Mutational analysis of a minibinder against a bAvd-like domain-containing protein

The target was a bAvd-like domain-containing protein from the Patescibacteria group.

Target sequence: MIDQLIIFQKIYDLYLYTHRMVARFPKAQRFLLSNALLKTNMEMIRLTVIANSKPDRRAEQKKISVNLDLFRVYVRVAKDVGFLSIKKYGVVAEKINEIGRLLNAWMRVSRL

Starting binder sequence: MSEEKKEELKEIEEDIKLVTEWIKEAYKEYKKAKEKGSPKAESYKKRLKMDLRYRRFLKAKEKELREQ

Structure prediction before any mutation:
Amino acid sequence: MIDQLIIFQKIYDLYLYTHRMVARFPKAQRFLLSNALLKTNMEMIRLTVIANSKPDRRAEQKKISVNLDLFRVYVRVAKDVGFLSIKKYGVVAEKINEIGRLLNAWMRVSRL
Amino acid sequence: MSEEKKEELKEIEEDIKLVTEWIKEAYKEYKKAKEKGSPKAESYKKRLKMDLRYRRFLKAKEKELREQ
């Protein structure tokens, strides 16, 4: 059984990591991409809490999935423009992948 | 303070009110389930822990925005 508290904890930890990550971005171009990363992550946290307060959570789970995909794109952009090293990109990509696996398992059981 | 920050603060304040109501409900259900020895007590405890952490997060964000 998927433990929804674990998914929340992983997304929350991703937010803390992201907050530290964007603090190291160059100031001249950082605020738009930094905002996108942080707001997307905040929305995932919010949606996870809402999903756990409702009997039918499939709409929220789908929105979390969309936001995770957007977050993945924004992280790739940060790497492509040189704000994030290949090594640090790999670290955050693995965190994204772990959340994705948990979310997919969560969505599978909710369809039942 | 900009109009955008005012709107963001208003949204955060609304979410704090909502999660506070969920905390009250989860706490009541946790207490009932624990008193009855129901296995649902652990589920309500997890919901309560999540809601409390999220409210703490929102309050920290509210403070950050007001200090900008």
């Amino acid at each position: 059984m998927i433990d929804q508290l674990i998914i929340f904890q992983k997304i929350y930890d991703l937010y803390l990591y992201t907050h530290r990550m964007v603090a190291r971005f160059p100031k001249a171009q950082r605020f738009l991409l930094s905002n996108a990363l942080l707001k997307t992550n905040m929305e995932m946290i919010r949606l996870t809490v809402i999903a756990n307060s409702k009997p039918d959570r499939r709409a929220e789970q789908k929105k979390i999935s969309v936001n995770l995909d957007l977050f993945r794109v924004y992280v790739r952009v940060a790497k492509d423009v040189g704000f994030l090293s290949i090594k640090k990109y790999g670290v955050v990509a693995e965190k994204i992948n772990e959340i994705g696996r948990l979310l997919n398992a969560w969505m599978r059981v909710s369809r039942l | 303070m900009s109009e955008e920050k005012k709107e963001e603060l208003k949204e955060i304040e609304e979410d704090i009110k909502l999660v506070t109501e969920w905390i009250k409900e989860a706490y009541k259900e946790y207490k009932k389930a624990k008193e009855k020895g129901s296995p649902k007590a652990e589920s309500y405890k997890k919901r309560l822990k999540m809601d409390l952490r999220y409210r703490r997060f929102l309050k920290a964000k509210e403070k950050e925005l007001r200090e900008q």

All structures and outcomes were computed, and none was measured experimentally.

1. The D15A+K49D+M50W+F57I mutant was predicted to bind far less avidly than the starting design, which served as the first reference. In that design, binder Asp15 on helix 1 formed a salt bridge with target Arg46. On binder helix 2, Lys49 grazed target Leu5, Met50 lay among target Gln4, Leu5, Phe8, Val49 and Asn52, and Phe57 rested against target Tyr12, Tyr15 and Met42. The mutant could not be placed reliably, and no single mutation could be blamed.

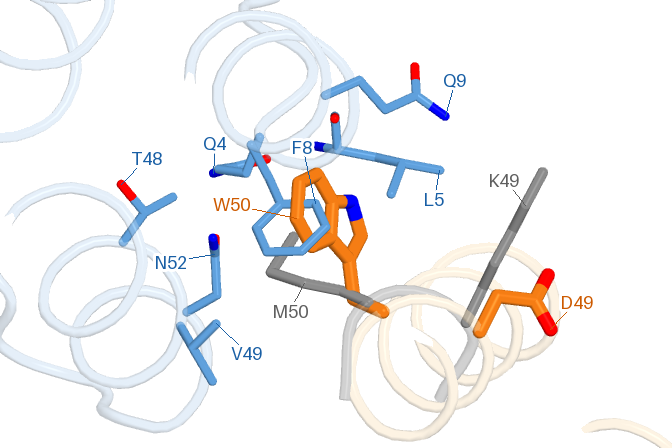
M50W and K49D overlaid on the earlier pose, with old side chains in gray, new ones in orange and target residues, including Leu5, Phe8 and Val49, in blue. The close-ups each come from a single predicted structure, whose polar contacts are dashed; only those that persist from model to model count as bonds in the text.

2. The W22F variant was predicted to bind the target better and became the reference. On binder helix 1, Phe22 covered target Val49, Ile50 and Ser53, as tryptophan had. Binder Leu18 gained contact with target Ile50, while binder Met50 lost contact with target Gln4. The smaller ring may have let the helix settle more comfortably against this largely nonpolar patch.

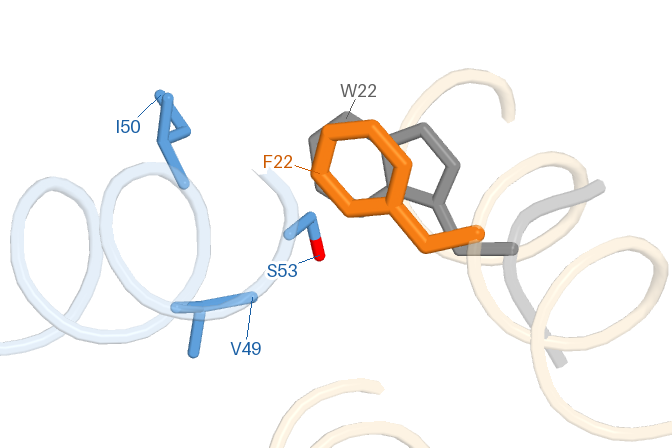
W22F beside target Val49, Ile50 and Ser53.

3. The next trial modeled L18A+K46L+D51E+Y54F, which appeared to impair binding severely. In the reference, binder Leu18 touched target Ile50, binder Lys46 paired with target Asp3, and binder Asp51 skimmed target Val49 and Ser53. Binder Tyr54 lay against target Phe8, Ile45, Arg46 and Val49. No dependable pose emerged, so the loss of a nonpolar contact, a salt bridge and the tyrosine hydroxyl all remained possible causes.

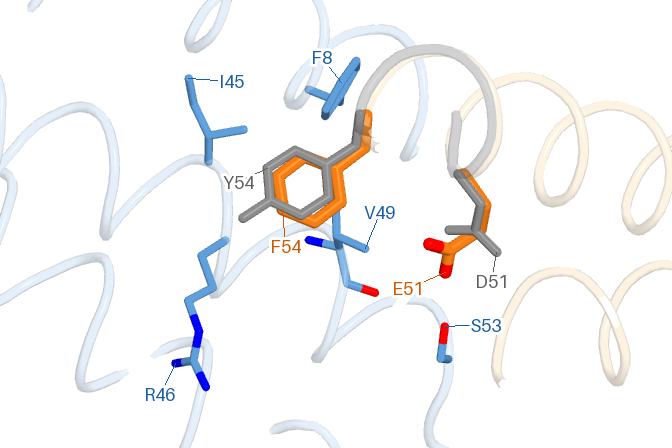
Y54F and D51E overlaid on the earlier pose, near target Phe8, Ile45, Arg46, Val49 and Ser53.

4. Carrying V19L+F22N+F57M, the binder was expected to bind far worse than the reference. Binder Val19 had only brushed target Val49, whereas the two phenylalanines had each covered a patch of the target. Polar asparagine probably suited target Val49 and Ile50 poorly, and methionine offered no ring to target Tyr12 and Tyr15, but the complex was too uncertain to confirm either idea.

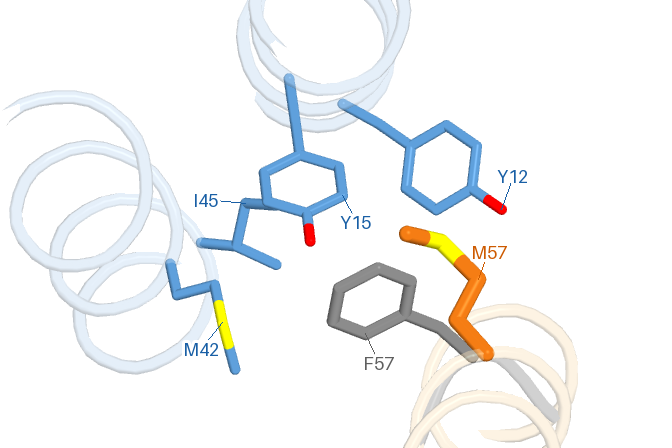
F57M overlaid on the earlier pose, with target Tyr12, Tyr15, Met42 and Ile45.

5. The binder with F57A was predicted to bind far less avidly than the reference. Alanine removed the helix 2 ring that had met target Tyr12, Tyr15 and Met42, and this alone left the binder without a well-defined position. Binder Phe57 therefore seemed to be an anchor, plausibly because its broad hydrophobic face complemented two aromatic rings and a methionine.

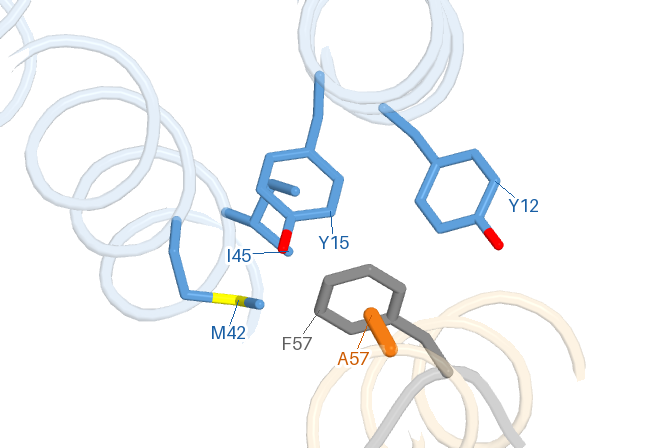
F57A beside target Tyr12, Tyr15, Met42 and Ile45.

6. Relative to the reference, E4D+M50S+F57V made for a much poorer predicted binder. Binder Glu4 had made no lasting contact, but binder Met50 had lain against target Phe8, Val49 and Asn52. Serine and valine withdrew nonpolar bulk from two sites on helix 2, and no credible arrangement was found. Given trial 5, losing the Phe57 ring might have been sufficient.

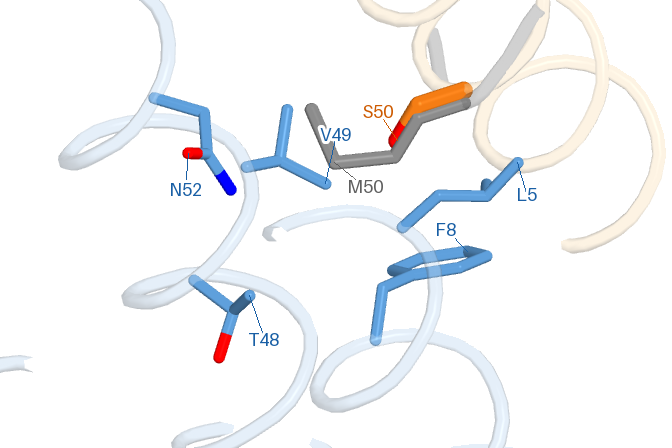
M50S overlaid on the earlier pose, near target Leu5, Phe8, Val49 and Asn52.

7. The D15Y+M50N+R53Q mutant was computed to bind much less avidly than the reference. It gave up the charge that paired binder Asp15 with target Arg46, and shortened binder Met50 and Arg53, both of which had leaned on target Phe8. Short amides were probably poor partners for that ring, although the pose was unresolved and the effects could not be separated.

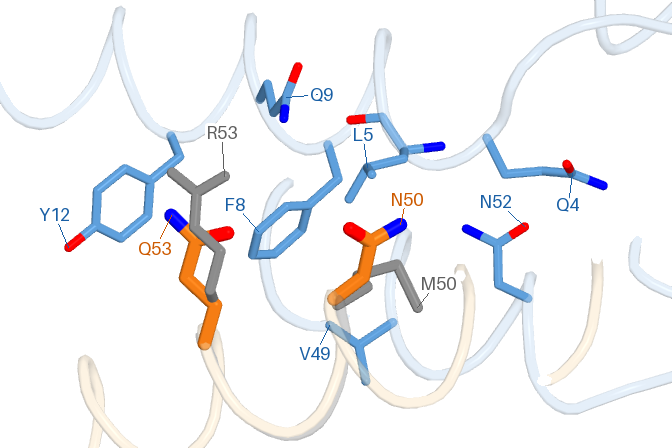
M50N and R53Q overlaid on the earlier pose, with target Phe8, Tyr12, Val49 and Asn52.

8. The R47T+M50Y+R53L+E64Y variant was predicted to bind the target far worse. All the mutations lay on helix 2, where binder Arg47 had donated a hydrogen bond to the backbone of target Asn52 and binder Glu64 had scarcely reached target His19. Threonine may have been too short for that bond, and tyrosine too rigid for the space binder Met50 had occupied beside target Phe8. No trustworthy structure was available to test this.

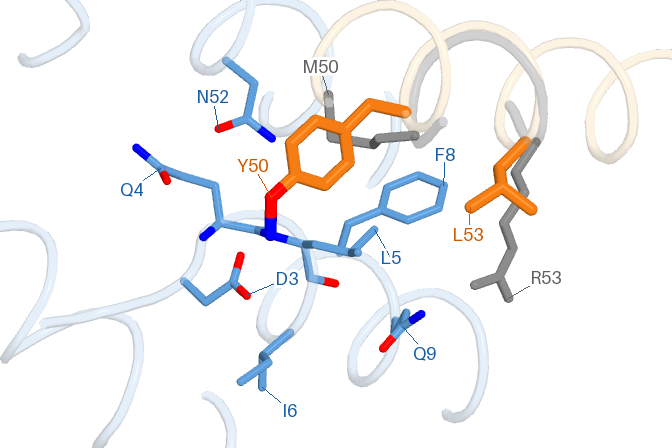
M50Y and R53L near target Gln4, Leu5, Phe8, Gln9 and Asn52.

9. When E4D+F22Y+R53Y+F57M was modeled, it appeared to weaken binding greatly. Binder position 22 acquired a hydroxyl near target Val49 and Ile50, and binder position 53 a ring near target Phe8, while binder position 57 again lost its ring. The new contacts could not be established. The loss of Phe57 was a natural suspect, but methionine was never tested there alone.

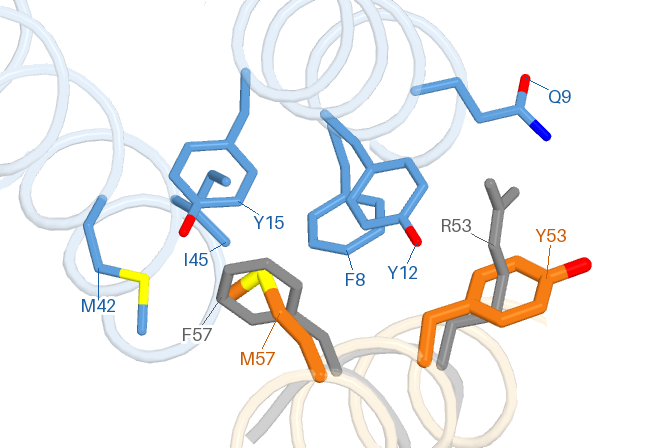
F57M and R53Y beside target Phe8, Tyr12, Tyr15 and Met42.

10. Carrying R47K+D51F+R53M, the binder was predicted to bind better than the reference, and all three mutations were retained alongside W22F. Where binder Asp51 had hardly met the target, Phe51 lay against target Val49, Asn52 and Ser53. Binder Met53 preserved the contact with target Phe8, whereas binder Lys47 lost the hydrogen bond to target Asn52 and sat near the like charge of target Arg57. Elsewhere, binder Asp15 and Met50 gained packing with target Arg46 and Gln4, respectively, and binder Leu18 and Phe22 lost contact with target Ile50. The surface covered by the new ring was a plausible source of the gain, though no variant isolated it.

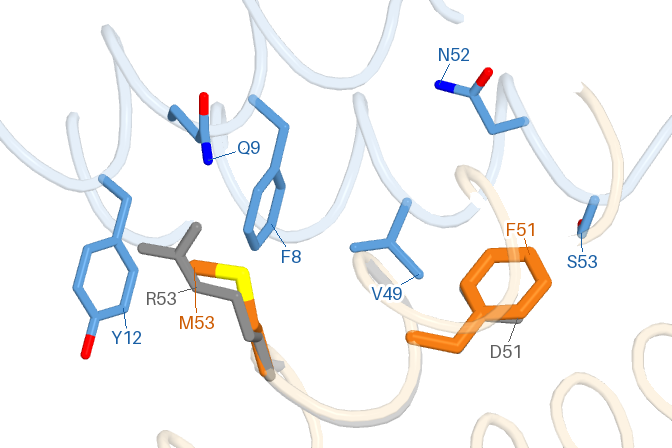
D51F and R53M with target Phe8, Tyr12, Val49, Asn52 and Ser53.

11. The binder with D15E was expected to bind less avidly than the new reference. On helix 1, binder Glu15 still touched target Arg46 but no longer formed the salt bridge. Binder Lys47 also ceased to lie close to target Arg57. Since the charge was unchanged, the extra methylene probably put the carboxylate out of position, suggesting that this ion pair depended on side-chain length.

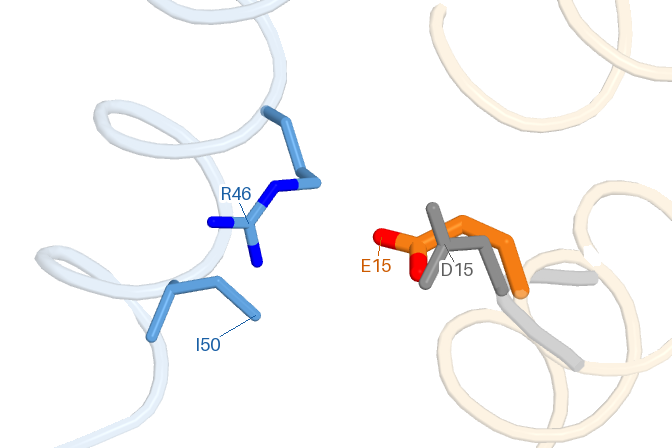
D15E beside target Arg46 and Ile50.

12. Relative to the reference, K46W+F51L+Y54E made the design a far poorer binder in the predictions. It removed the salt bridge between binder Lys46 and target Asp3, along with the recently added ring at binder position 51. It also put a carboxylate where binder Tyr54 had met target Phe8, Ile45, Arg46 and Val49. Burying a charge in that mostly hydrophobic site was probably costly despite the arginine, but the binder's placement remained uncertain.

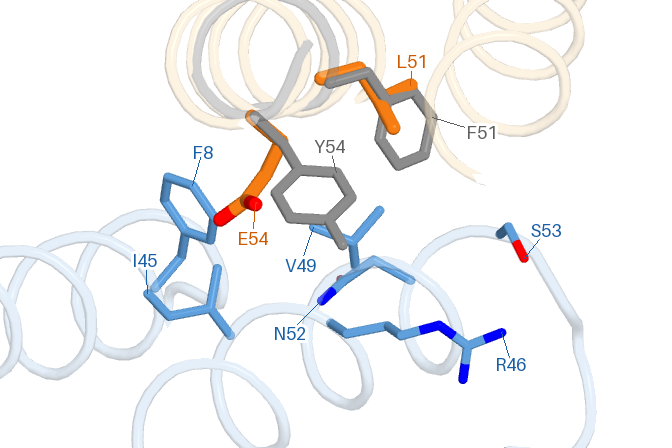
Y54E and F51L overlaid on the earlier pose, near target Phe8, Ile45, Arg46, Val49 and Asn52.

13. The V19I+M53Q+Y54W mutant was predicted to bind far less avidly than the reference. Binder Ile19 remained marginal to target Val49, and binder Trp54 kept the same partners as tyrosine. Binder Gln53 met target Phe8 and Tyr12 and hydrogen-bonded to target Gln9. Binder Lys47 bonded to the backbone of target Asn52 and moved clear of target Arg57, while binder Asp15 and Lys46 lost packing against target Arg46 and Asp3, respectively. These mixed changes did not explain so large a decline.

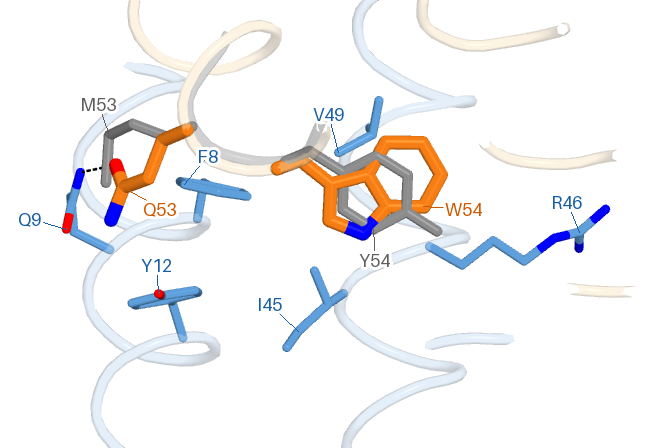
Y54W and M53Q with target Phe8, Gln9, Tyr12, Ile45, Arg46 and Val49.

14. The D15Y+M50V+Y54E+F57Y variant was computed to bind the target much worse. It disturbed several sites at once, removing the charged partner of target Arg46, shortening binder Met50, placing an acid toward target Ile45 and Val49, and adding a hydroxyl to the ring of binder Phe57. No convincing complex was obtained, so whether tyrosine alone would be tolerated at binder position 57 was left open.

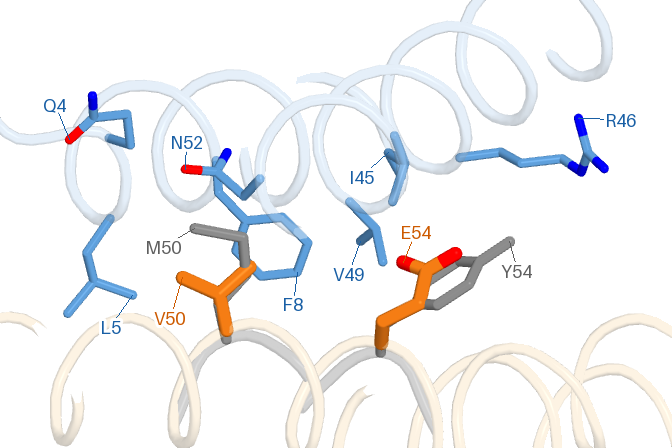
M50V and Y54E overlaid on the earlier pose, with target Leu5, Phe8, Ile45, Arg46 and Val49.

15. Modeled next was E8F+E25N+G37N+S43M, which appeared to enhance binding and was carried forward in full as the reference. On helix 1, binder Glu8 had only grazed target Lys39, whereas binder Phe8 rested on target Met42, a residue also contacted by binder Phe57. Binder Asn25 on helix 1, Asn37 in the loop and Met43 on helix 2 made no persistent target contact, like their predecessors. Binder Lys47 gained a hydrogen bond to the backbone of target Asn52. Fuller burial of target Met42 offered the simplest explanation, although indirect effects of the other mutations could not be excluded.

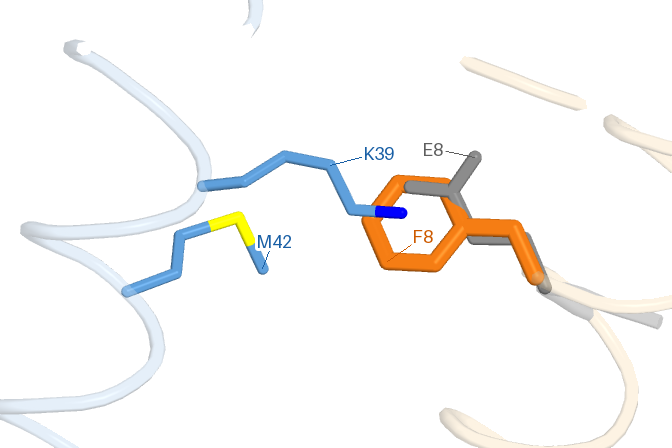
E8F beside target Lys39 and Met42.

16. Carrying V19I+F22D+F57I+E64S, the binder was expected to bind far worse than that reference. Binder Val19 and Glu64 had been peripheral, but binder Phe22 had covered target Val49, Ile50 and Ser53, an unpromising surface for aspartate. Isoleucine kept binder position 57 hydrophobic while offering no flat ring to target Tyr12 and Tyr15. The loss of both rings was the likely cause, though the variant had no reliable pose to inspect.

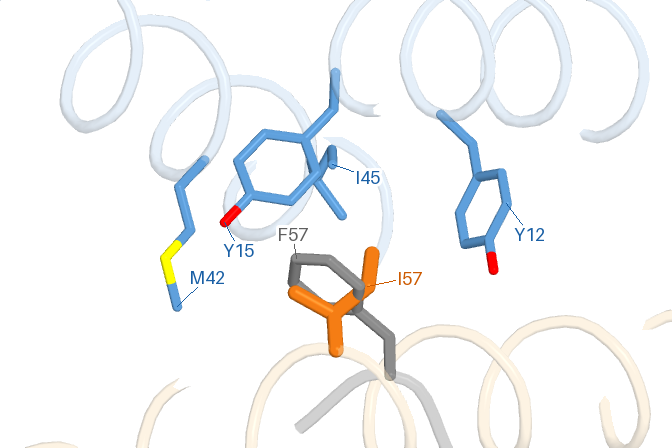
F57I near target Tyr12, Tyr15, Met42 and Ile45.

17. The binder with K47R+M50I+F51P+M53L was predicted to bind much less avidly than the reference. Branched side chains replaced the flexible binder methionines beside target Phe8, and proline replaced the ring that had met target Val49, Asn52 and Ser53. Lacking a backbone amide hydrogen, proline may also have distorted helix 2, whereas arginine at binder position 47 had been accommodated in earlier references. The new interface could not be defined with any certainty.

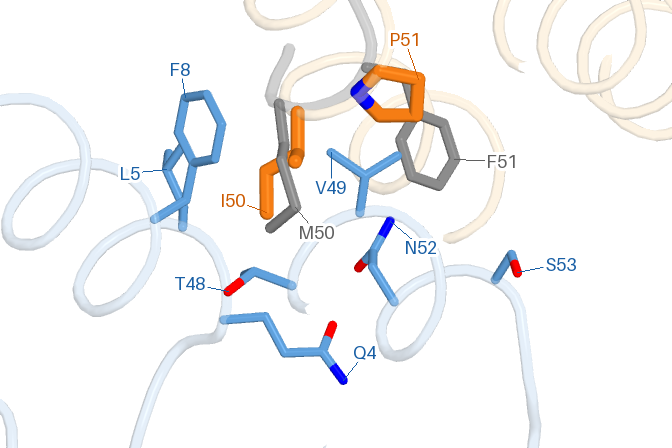
M50I and F51P with target Leu5, Phe8, Val49, Asn52 and Ser53.

The best design overall was that of trial 15, which carried E8F+W22F+E25N+G37N+S43M+R47K+D51F+R53M. It was predicted to bind far better than the starting design, and its interface was modeled with confidence.

Final binder sequence: MSEEKKEFLKEIEEDIKLVTEFIKNAYKEYKKAKEKNSPKAEMYKKKLKMFLMYRRFLKAKEKELREQ

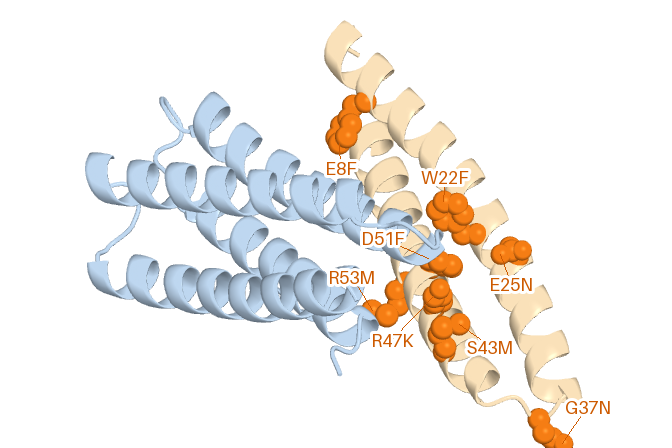
The whole final complex, with the target in pale blue, the binder in pale orange and the side chains that differ from the start as orange spheres.

Taken together, the predictions favored a broad hydrophobic face flanked by salt bridges. On binder helix 2, the clearest requirement was Phe57 against target Tyr12, Tyr15 and Met42. The favored designs also kept a flexible Met50 and an aromatic Tyr54 against the target surface around Phe8 and Val49. Every variant that replaced either fared far worse, though always with other mutations present. The best design extended this face with binder Phe51 and Phe22 over target Val49 and Ser53, binder Met53 against target Phe8, and binder Phe8 against target Met42. Of these, only the preference for phenylalanine over tryptophan at position 22 was tested in isolation.

Among the polar contacts, the predictions favored aspartate over glutamate at binder position 15, opposite target Arg46, and the best design retained binder Lys46 opposite target Asp3 and binder Lys47 at the backbone of target Asn52. The results argued against removing the ring at binder position 57 or lengthening the acid at position 15. More tentatively, they argued against small polar or acidic residues at binder positions 22, 50 and 54, and against proline within helix 2.